The target is a nucleotidyltransferase domain-containing protein from unclassified Candidatus Micrarchaeota.

Target sequence: MNYMVRLNELFGGASRLTVMDFFLANPTKKTYAAELIGMLKLSRKSIFDSLKSLNGNGFLLSTNVGRTIIYTLNRENPIVRHMKIIKSIADTVPSVAGLKGIANVFLYGSAARGEDDEESDVDLLVIAIGESRAQILAKMIKTTEKLKPIIFTPLEYAQLAKKDKALYERLETDKIRLV

Starting minibinder sequence: QTLIQKLIQLVRTNPELAEEAAQFFYYLKKGSGGGDEDEEEDDEEDEEEEELYQELKQEIASNPIALKKFQELASQ

Co-folded model of the target and the binder:
């Protein structure tokens, strides 16, 4: 007996995820269906159905420009913002997985708030357990040039509350553990 | 490496973040307009991607924390 809930009934289809992922990765892009058909390996029907569904649920906004419908990510939607955060976590963990046991690594900044765009850095707070900065950097896999680590010893981080209160509060508010 | 593959890895390697993956999929389904959305998709989709998507679903279902979170959200 399959006592697991049948996942197809609980999750949307793979096409909808693929289309949504495009918009999460391109949050400022104004996009029409023909562009997606050219870029994504999905049928026209799957793309149109996905766009209709994502727009109807408030994850995409649409506007008419002549006879063309233009879609954009609804960045003000709190659920969309949360989806962006989850995508940022999933995209970033592979770059820092090798630091397990030698540093604590956190996402912060716009990516941690779901407010990032295509030009945003991926800000990382790294608190070394005992390795040098060079050893930590050597173990990171640089999947994008936008990775921007700030590396502290535990003493340096503890002192940050006094030396730069604004930065410390932002880090403590934003930070999401990756490792 | 696709988002699906990254999410599979996340659920497998980071139990504390597996809950977030489950919540992501709950949101995606919830946002499909309730019960009017037909789950039947065109057969032109990449077979490899569909297999990975089924794998992700199974990873979430086999993680007790993620599955419980998903069920709690679905029962609201």
């Amino acid at each position: 007996m399959n006592y697991m809930v049948r996942l197809n009934e609980l999750f949307g289809g793979a096409s909808r995820l693929t289309v949504m992922d495009f918009f999460l990765a391109n949050p400022t892009k104004k996009t029409y269906a023909a562009e997606l058909i050219g870029m994504l390996k999905l049928s026209r029907k799957s793309i149109f159905d996905s766009l209709k569904s994502l727009n109807g649920n408030g994850f995409l906004l649409s506007t008419n420009v002549g006879r063309t419908i233009i879609y954009t990510l609804n960045r003000e939607n709190p659920i969309v913002r949360h989806m962006k955060i989850i995508k940022s976590i999933a995209d970033t963990v592979p770059s820092v997985a090798g630091l397990k046991g030698i540093a604590n690594v956190f996402l912060y900044g716009s990516a941690a708030r779901g407010e990032d765009d295509e030009e945003s850095d991926v800000d990382l707070l790294v608190i070394a357990i005992g390795e040098s900065r060079a050893q930590i950097l050597a173990k990171m896999i640089k999947t994008t040039e936008k990775l921007k680590p700030i590396i502290f010893t535990p003493l340096e981080y503890a002192q940050l509350a006094k030396k730069d209160k604004a930065l410390y509060e932002r880090l403590e508010t934003d930070k999401i553990r990756l490792v | 490496q696709t988002l699906i593959q990254k999410l599979i890895q996340l659920v497998r390697t980071n139990p504390e973040l597996a809950e977030e993956a489950a919540q992501f999929f709950y949101y995606l389904k919830k946002g499909s307009g309730g019960g009017d959305e037909d789950e039947e998709e065109d057969d032109e989709e990449d077979e490899e991607e569909e297999e990975l998507y089924q794998e992700l679903k199974q990873e979430i279902a086999s993680n007790p924390i993620a599955l419980k979170k998903f069920q709690e959200l679905a029962s609201q």

All structures here are computed, and every effect on binding is a prediction that no experiment has tested.

The first mutant carries L7V, in binder helix 1, and ranks worse than the start. The leucine lies against target A90, whereas the valine cannot be placed reliably. A shorter reach may be the cause, but the contacts cannot confirm it. The start remains the running best.

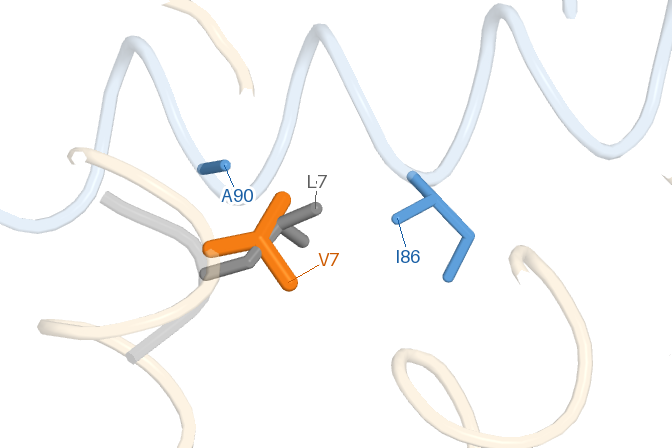
Binder swap L7V, with the old side chain in gray, the new one in orange and target I86 and A90 in blue. In every panel, a dashed line is a polar contact in that particular model; only those that persist from model to model count as bonds in the text.

K29F, in helix 2, is computed to be strongly favorable. The lysine contacts target E9, L10 and F11 and hydrogen-bonds to the E9 backbone. The phenylalanine instead meets target G12, G13 and R16, and the binder shifts, moving its F25 from target F11 to L7 and L10. Glycines leave the backbone exposed, which plausibly gives a flat ring room to settle. This mutant becomes the running best.

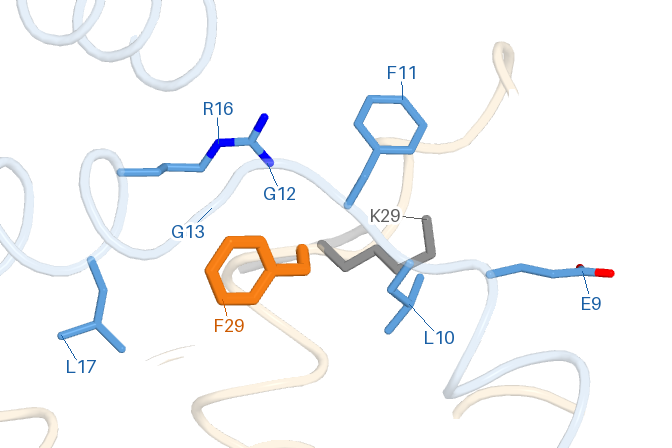
K29F beside target E9 through G13, R16 and L17.

For S32W with A61L, the predicted effect is negative. In the binder's loop, tryptophan keeps the serine's contact with target F11 and adds R16. In helix 3, leucine meets target L7 and F11, whereas alanine meets M4. Binder F25 and I60 both lose target L7, so the added bulk may displace useful packing. Neither swap is kept.

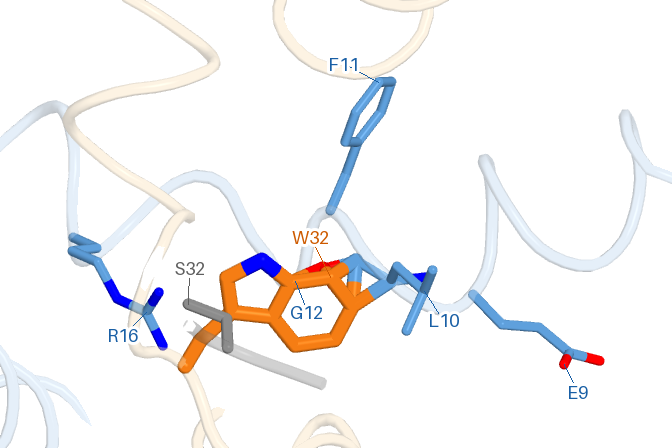
S32W near target E9 through G12 and R16.

F24G together with Y53F ranks far worse than the running best. Binder F24 sits among target L17, L24, M83 and I86, while glycine only grazes H82 and M83. In helix 3, F53 retains the tyrosine's contacts with target G13 and A14 and adds F11 and G12, and the pose changes. Emptying a hydrophobic site and putting glycine in a helix seems the likelier cause, though the swaps are not tested apart.

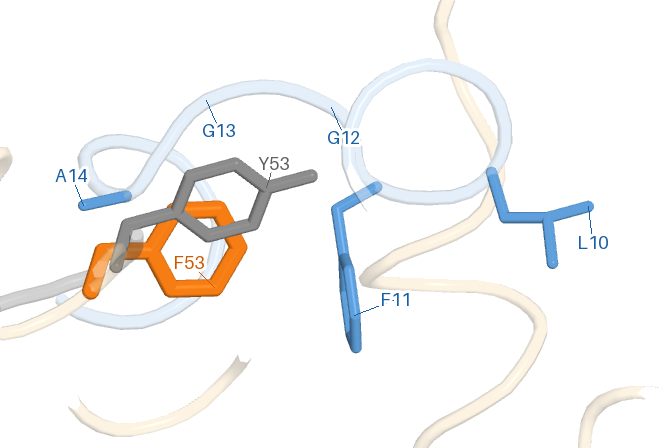
Y53F alongside target L10 through A14.

S32F is predicted to be harmless, but brings no gain and is not kept. Like tryptophan, the phenylalanine touches target R16 as well as F11. Extra aromatic contact from this loop position appears to be worth little.

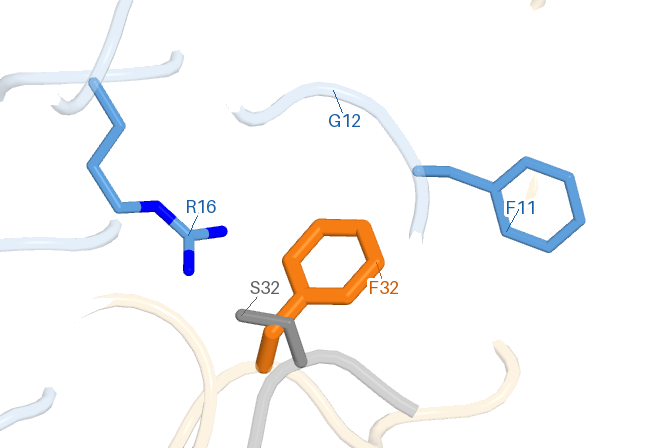
S32F with target F11, G12 and R16.

Combining F24W and A74G is predicted to be very harmful. Tryptophan keeps target L17, M83 and I86 and hydrogen-bonds to the M83 backbone, but loses L24. In helix 4, glycine loses the alanine's backbone hydrogen bond to target R6, and the binder as a whole shifts. The larger ring may fit poorly, or glycine may loosen its helix.

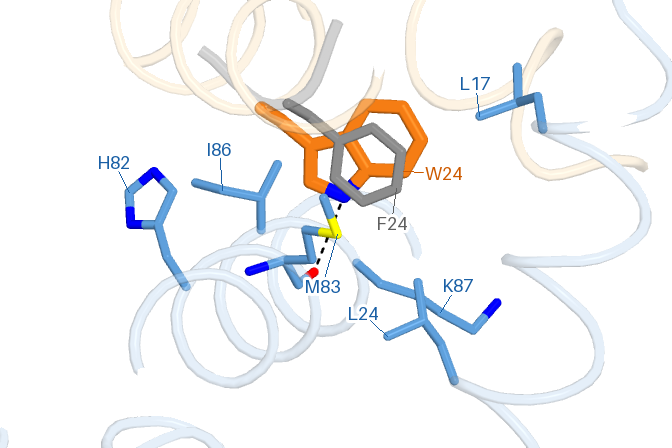
F24W among target L17, L24, H82, M83, I86 and K87.

With G35S, the predicted effect is neutral. Glycine and serine alike only brush target F11, suggesting that this loop position contributes little. The running best keeps G35.

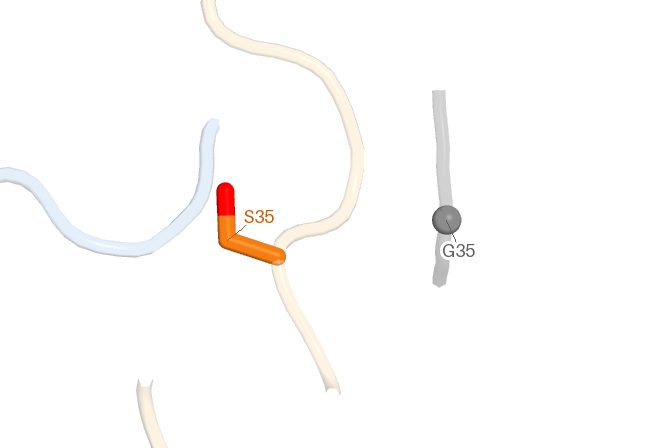
G35S, with the old binder overlaid on the new pose and no target residue near enough to draw.

The mutant carrying E16Q and D38Y ranks about level with the running best. Binder E16 and D38 make marginal contact with target R177 and K45, respectively, and their replacements have no stable partner. These opposite charges seem too loosely paired to matter, and neither swap carries forward.

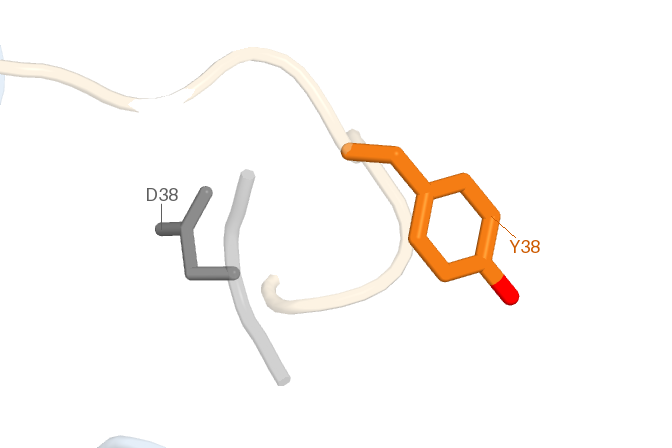
D38Y, with the old binder overlaid on the new pose and no target residue within drawing range.

F70H, in helix 4, is computed to be strongly unfavorable. Both rings contact target L7 and L10, so a change of partners cannot explain the result. Chemistry offers a likely reason: histidine is smaller and more polar, and leucine side chains offer its nitrogens no hydrogen bonds in exchange for lost water.

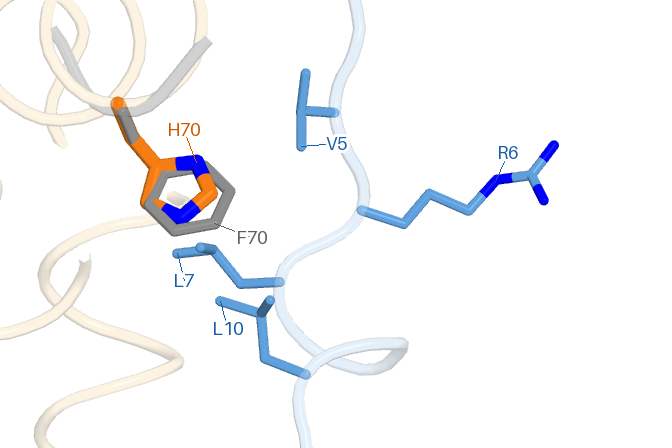
F70H beside target V5, R6, L7 and L10.

D46N and E49Y, both in helix 3, together rank worse. Binder D46 hydrogen-bonds to target S43 and S46, while asparagine bonds to S15 instead. Tyrosine preserves the glutamate's contact with target L42 but gives up its hydrogen bond to T18. Carboxylates probably suit this hydroxyl-rich patch, although the loss cannot be assigned to either swap.

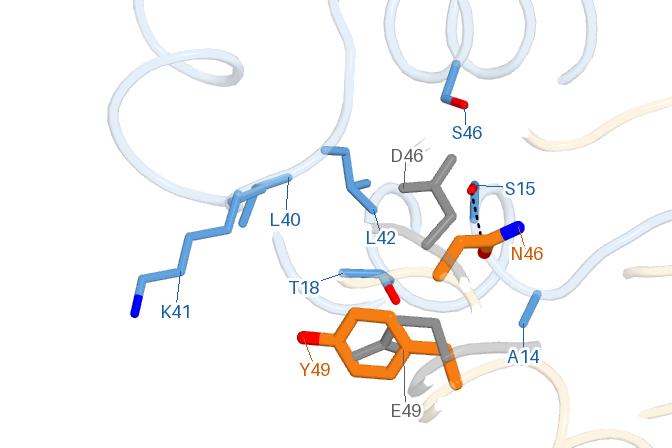
D46N and E49Y near target S15, T18, L42 and S46.

K6A, in helix 1, is computed to be neutral. Alanine still touches target A90 but loses the lysine's salt bridge to D91. Such bridges often yield little when water competes for both charges, which may apply here. The running best retains K6.

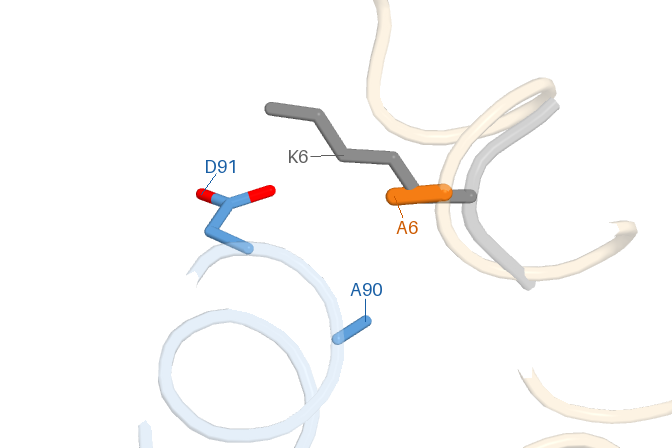
K6A opposite target A90 and D91.

When I4L accompanies K6A, the predicted effect is negative. Binder I4 contacts target A14 and L17, whereas leucine reaches only L17, and the salt bridge again disappears. Binder F29, S32 and I60 also lose contact with target R16, F11 and L7, respectively. Since K6A alone is neutral, I4L or the combination is implicated, perhaps because isoleucine's branching fits better.

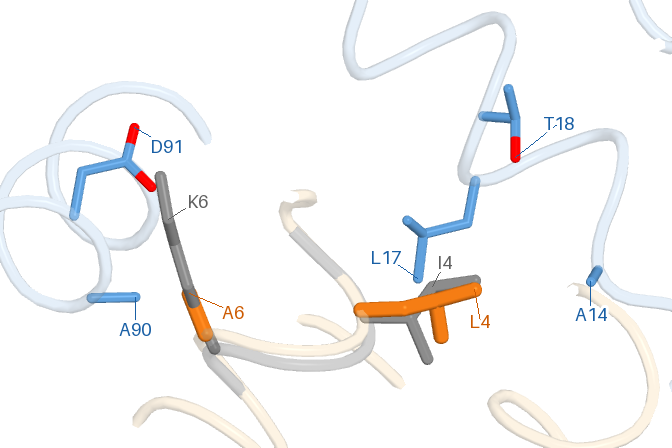
I4L and K6A with target A14, L17, T18, A90 and D91.

L56Y, in helix 3, is predicted to be helpful. Leucine hardly reaches target L17, while the longer tyrosine rests against it, plausibly covering more of that hydrophobic side chain. Binder L7 and Q23 also gain contact with target A90 and I86, respectively. Y56 joins F29 in the running best.

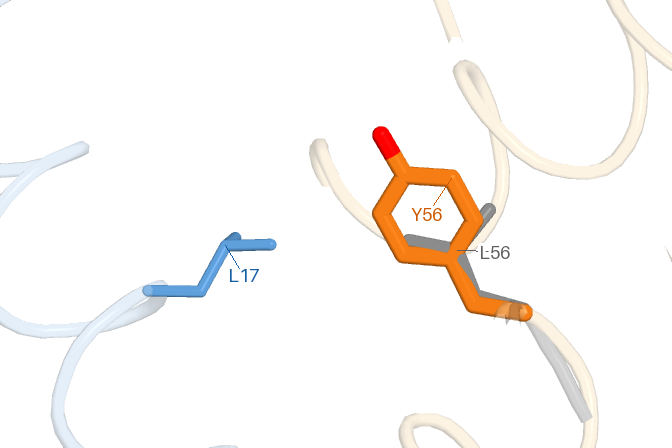
L56Y next to target L17.

E49F paired with F70L ranks far worse. Phenylalanine at 49 keeps target A14 and adds L17, but forfeits the hydrogen bond to T18. Binder F70 lies against target R6, L7 and L10, while leucine only skims L7, and the pose moves. Either swap could be responsible, though the earlier histidine result also suggests that position 70 needs a large nonpolar ring.

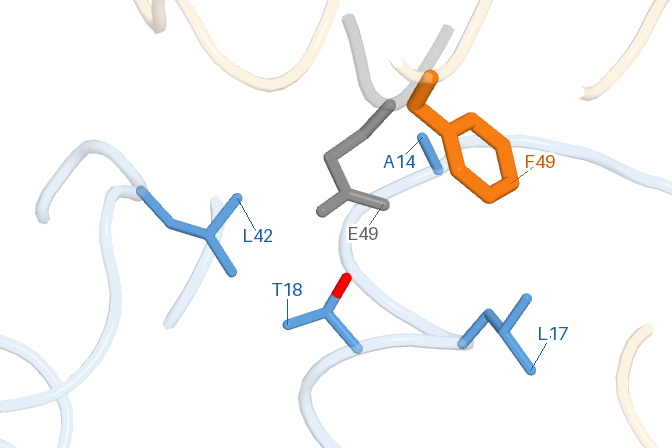
E49F among target A14, L17, T18 and L42.

F25Y with Y27W, both in helix 2, is computed to be unfavorable. Position 25 keeps target L7 but loses L10. Tryptophan at 27 still meets target I79, H82 and M83, but lacks the tyrosine's hydrogen bond to H82, which bonds to binder Q23 instead. The cost may come from adding a hydroxyl beside leucines, removing one beside histidine, or both.

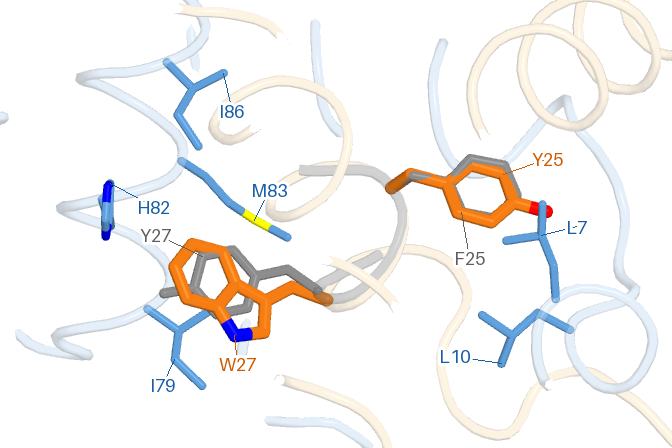
F25Y and Y27W with target L7, L10, I79, H82, M83 and I86.

E20Y and L28M, also in helix 2, together rank better. Tyrosine gives up the glutamate's hydrogen bond to target H82, keeps I86 and adds I89. Methionine preserves the leucine's contacts with target R16, L17 and M20, along with its backbone hydrogen bond to R16, and extends to M83. Broader hydrophobic coverage is a reasonable explanation, though neither swap can be credited alone. Both enter the running best.

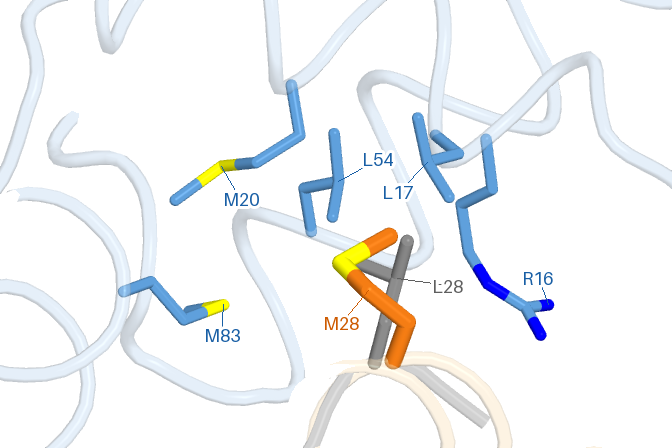
L28M surrounded by target R16, L17, M20, L54 and M83.

The best design overall carries E20Y, L28M, K29F and L56Y. It ranks far better than the start, and its interface is predicted with confidence.

Final sequence: QTLIQKLIQLVRTNPELAEYAAQFFYYMFKGSGGGDEDEEEDDEEDEEEEELYQEYKQEIASNPIALKKFQELASQ

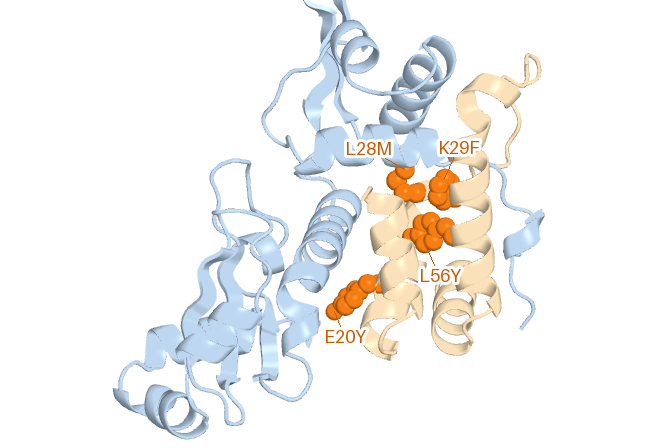
The whole final complex, with the target in pale blue, the binder in pale orange and side chains that differ from the start as orange spheres.

For this target, the predictions favor a binder whose helix 2 presents large, mostly nonpolar side chains. The clearest gain is phenylalanine at 29, by target G13 and R16. Paired swaps also support F24 among target L17, L24, M83 and I86, F25 against L7 and L10, Y27 hydrogen-bonded to H82, and Y20 with M28 reaching I89 and M83. Beyond that helix, single swaps support tyrosine at 56 against target L17 and phenylalanine at 70 against target L7 and L10. More tentatively, the predictions favor leucine at binder position 7, isoleucine at 4, and acidic residues at 46 and 49 facing target S46 and T18.

They disfavor histidine at binder position 70 and, on the evidence of paired swaps, leucine there, glycine or tryptophan at 24, aromatic rings at 49, and added bulk at 32 and 61 together. The salt bridge from binder K6 appears dispensable, and the swaps tried at 16, 35 and 38 make little predicted difference.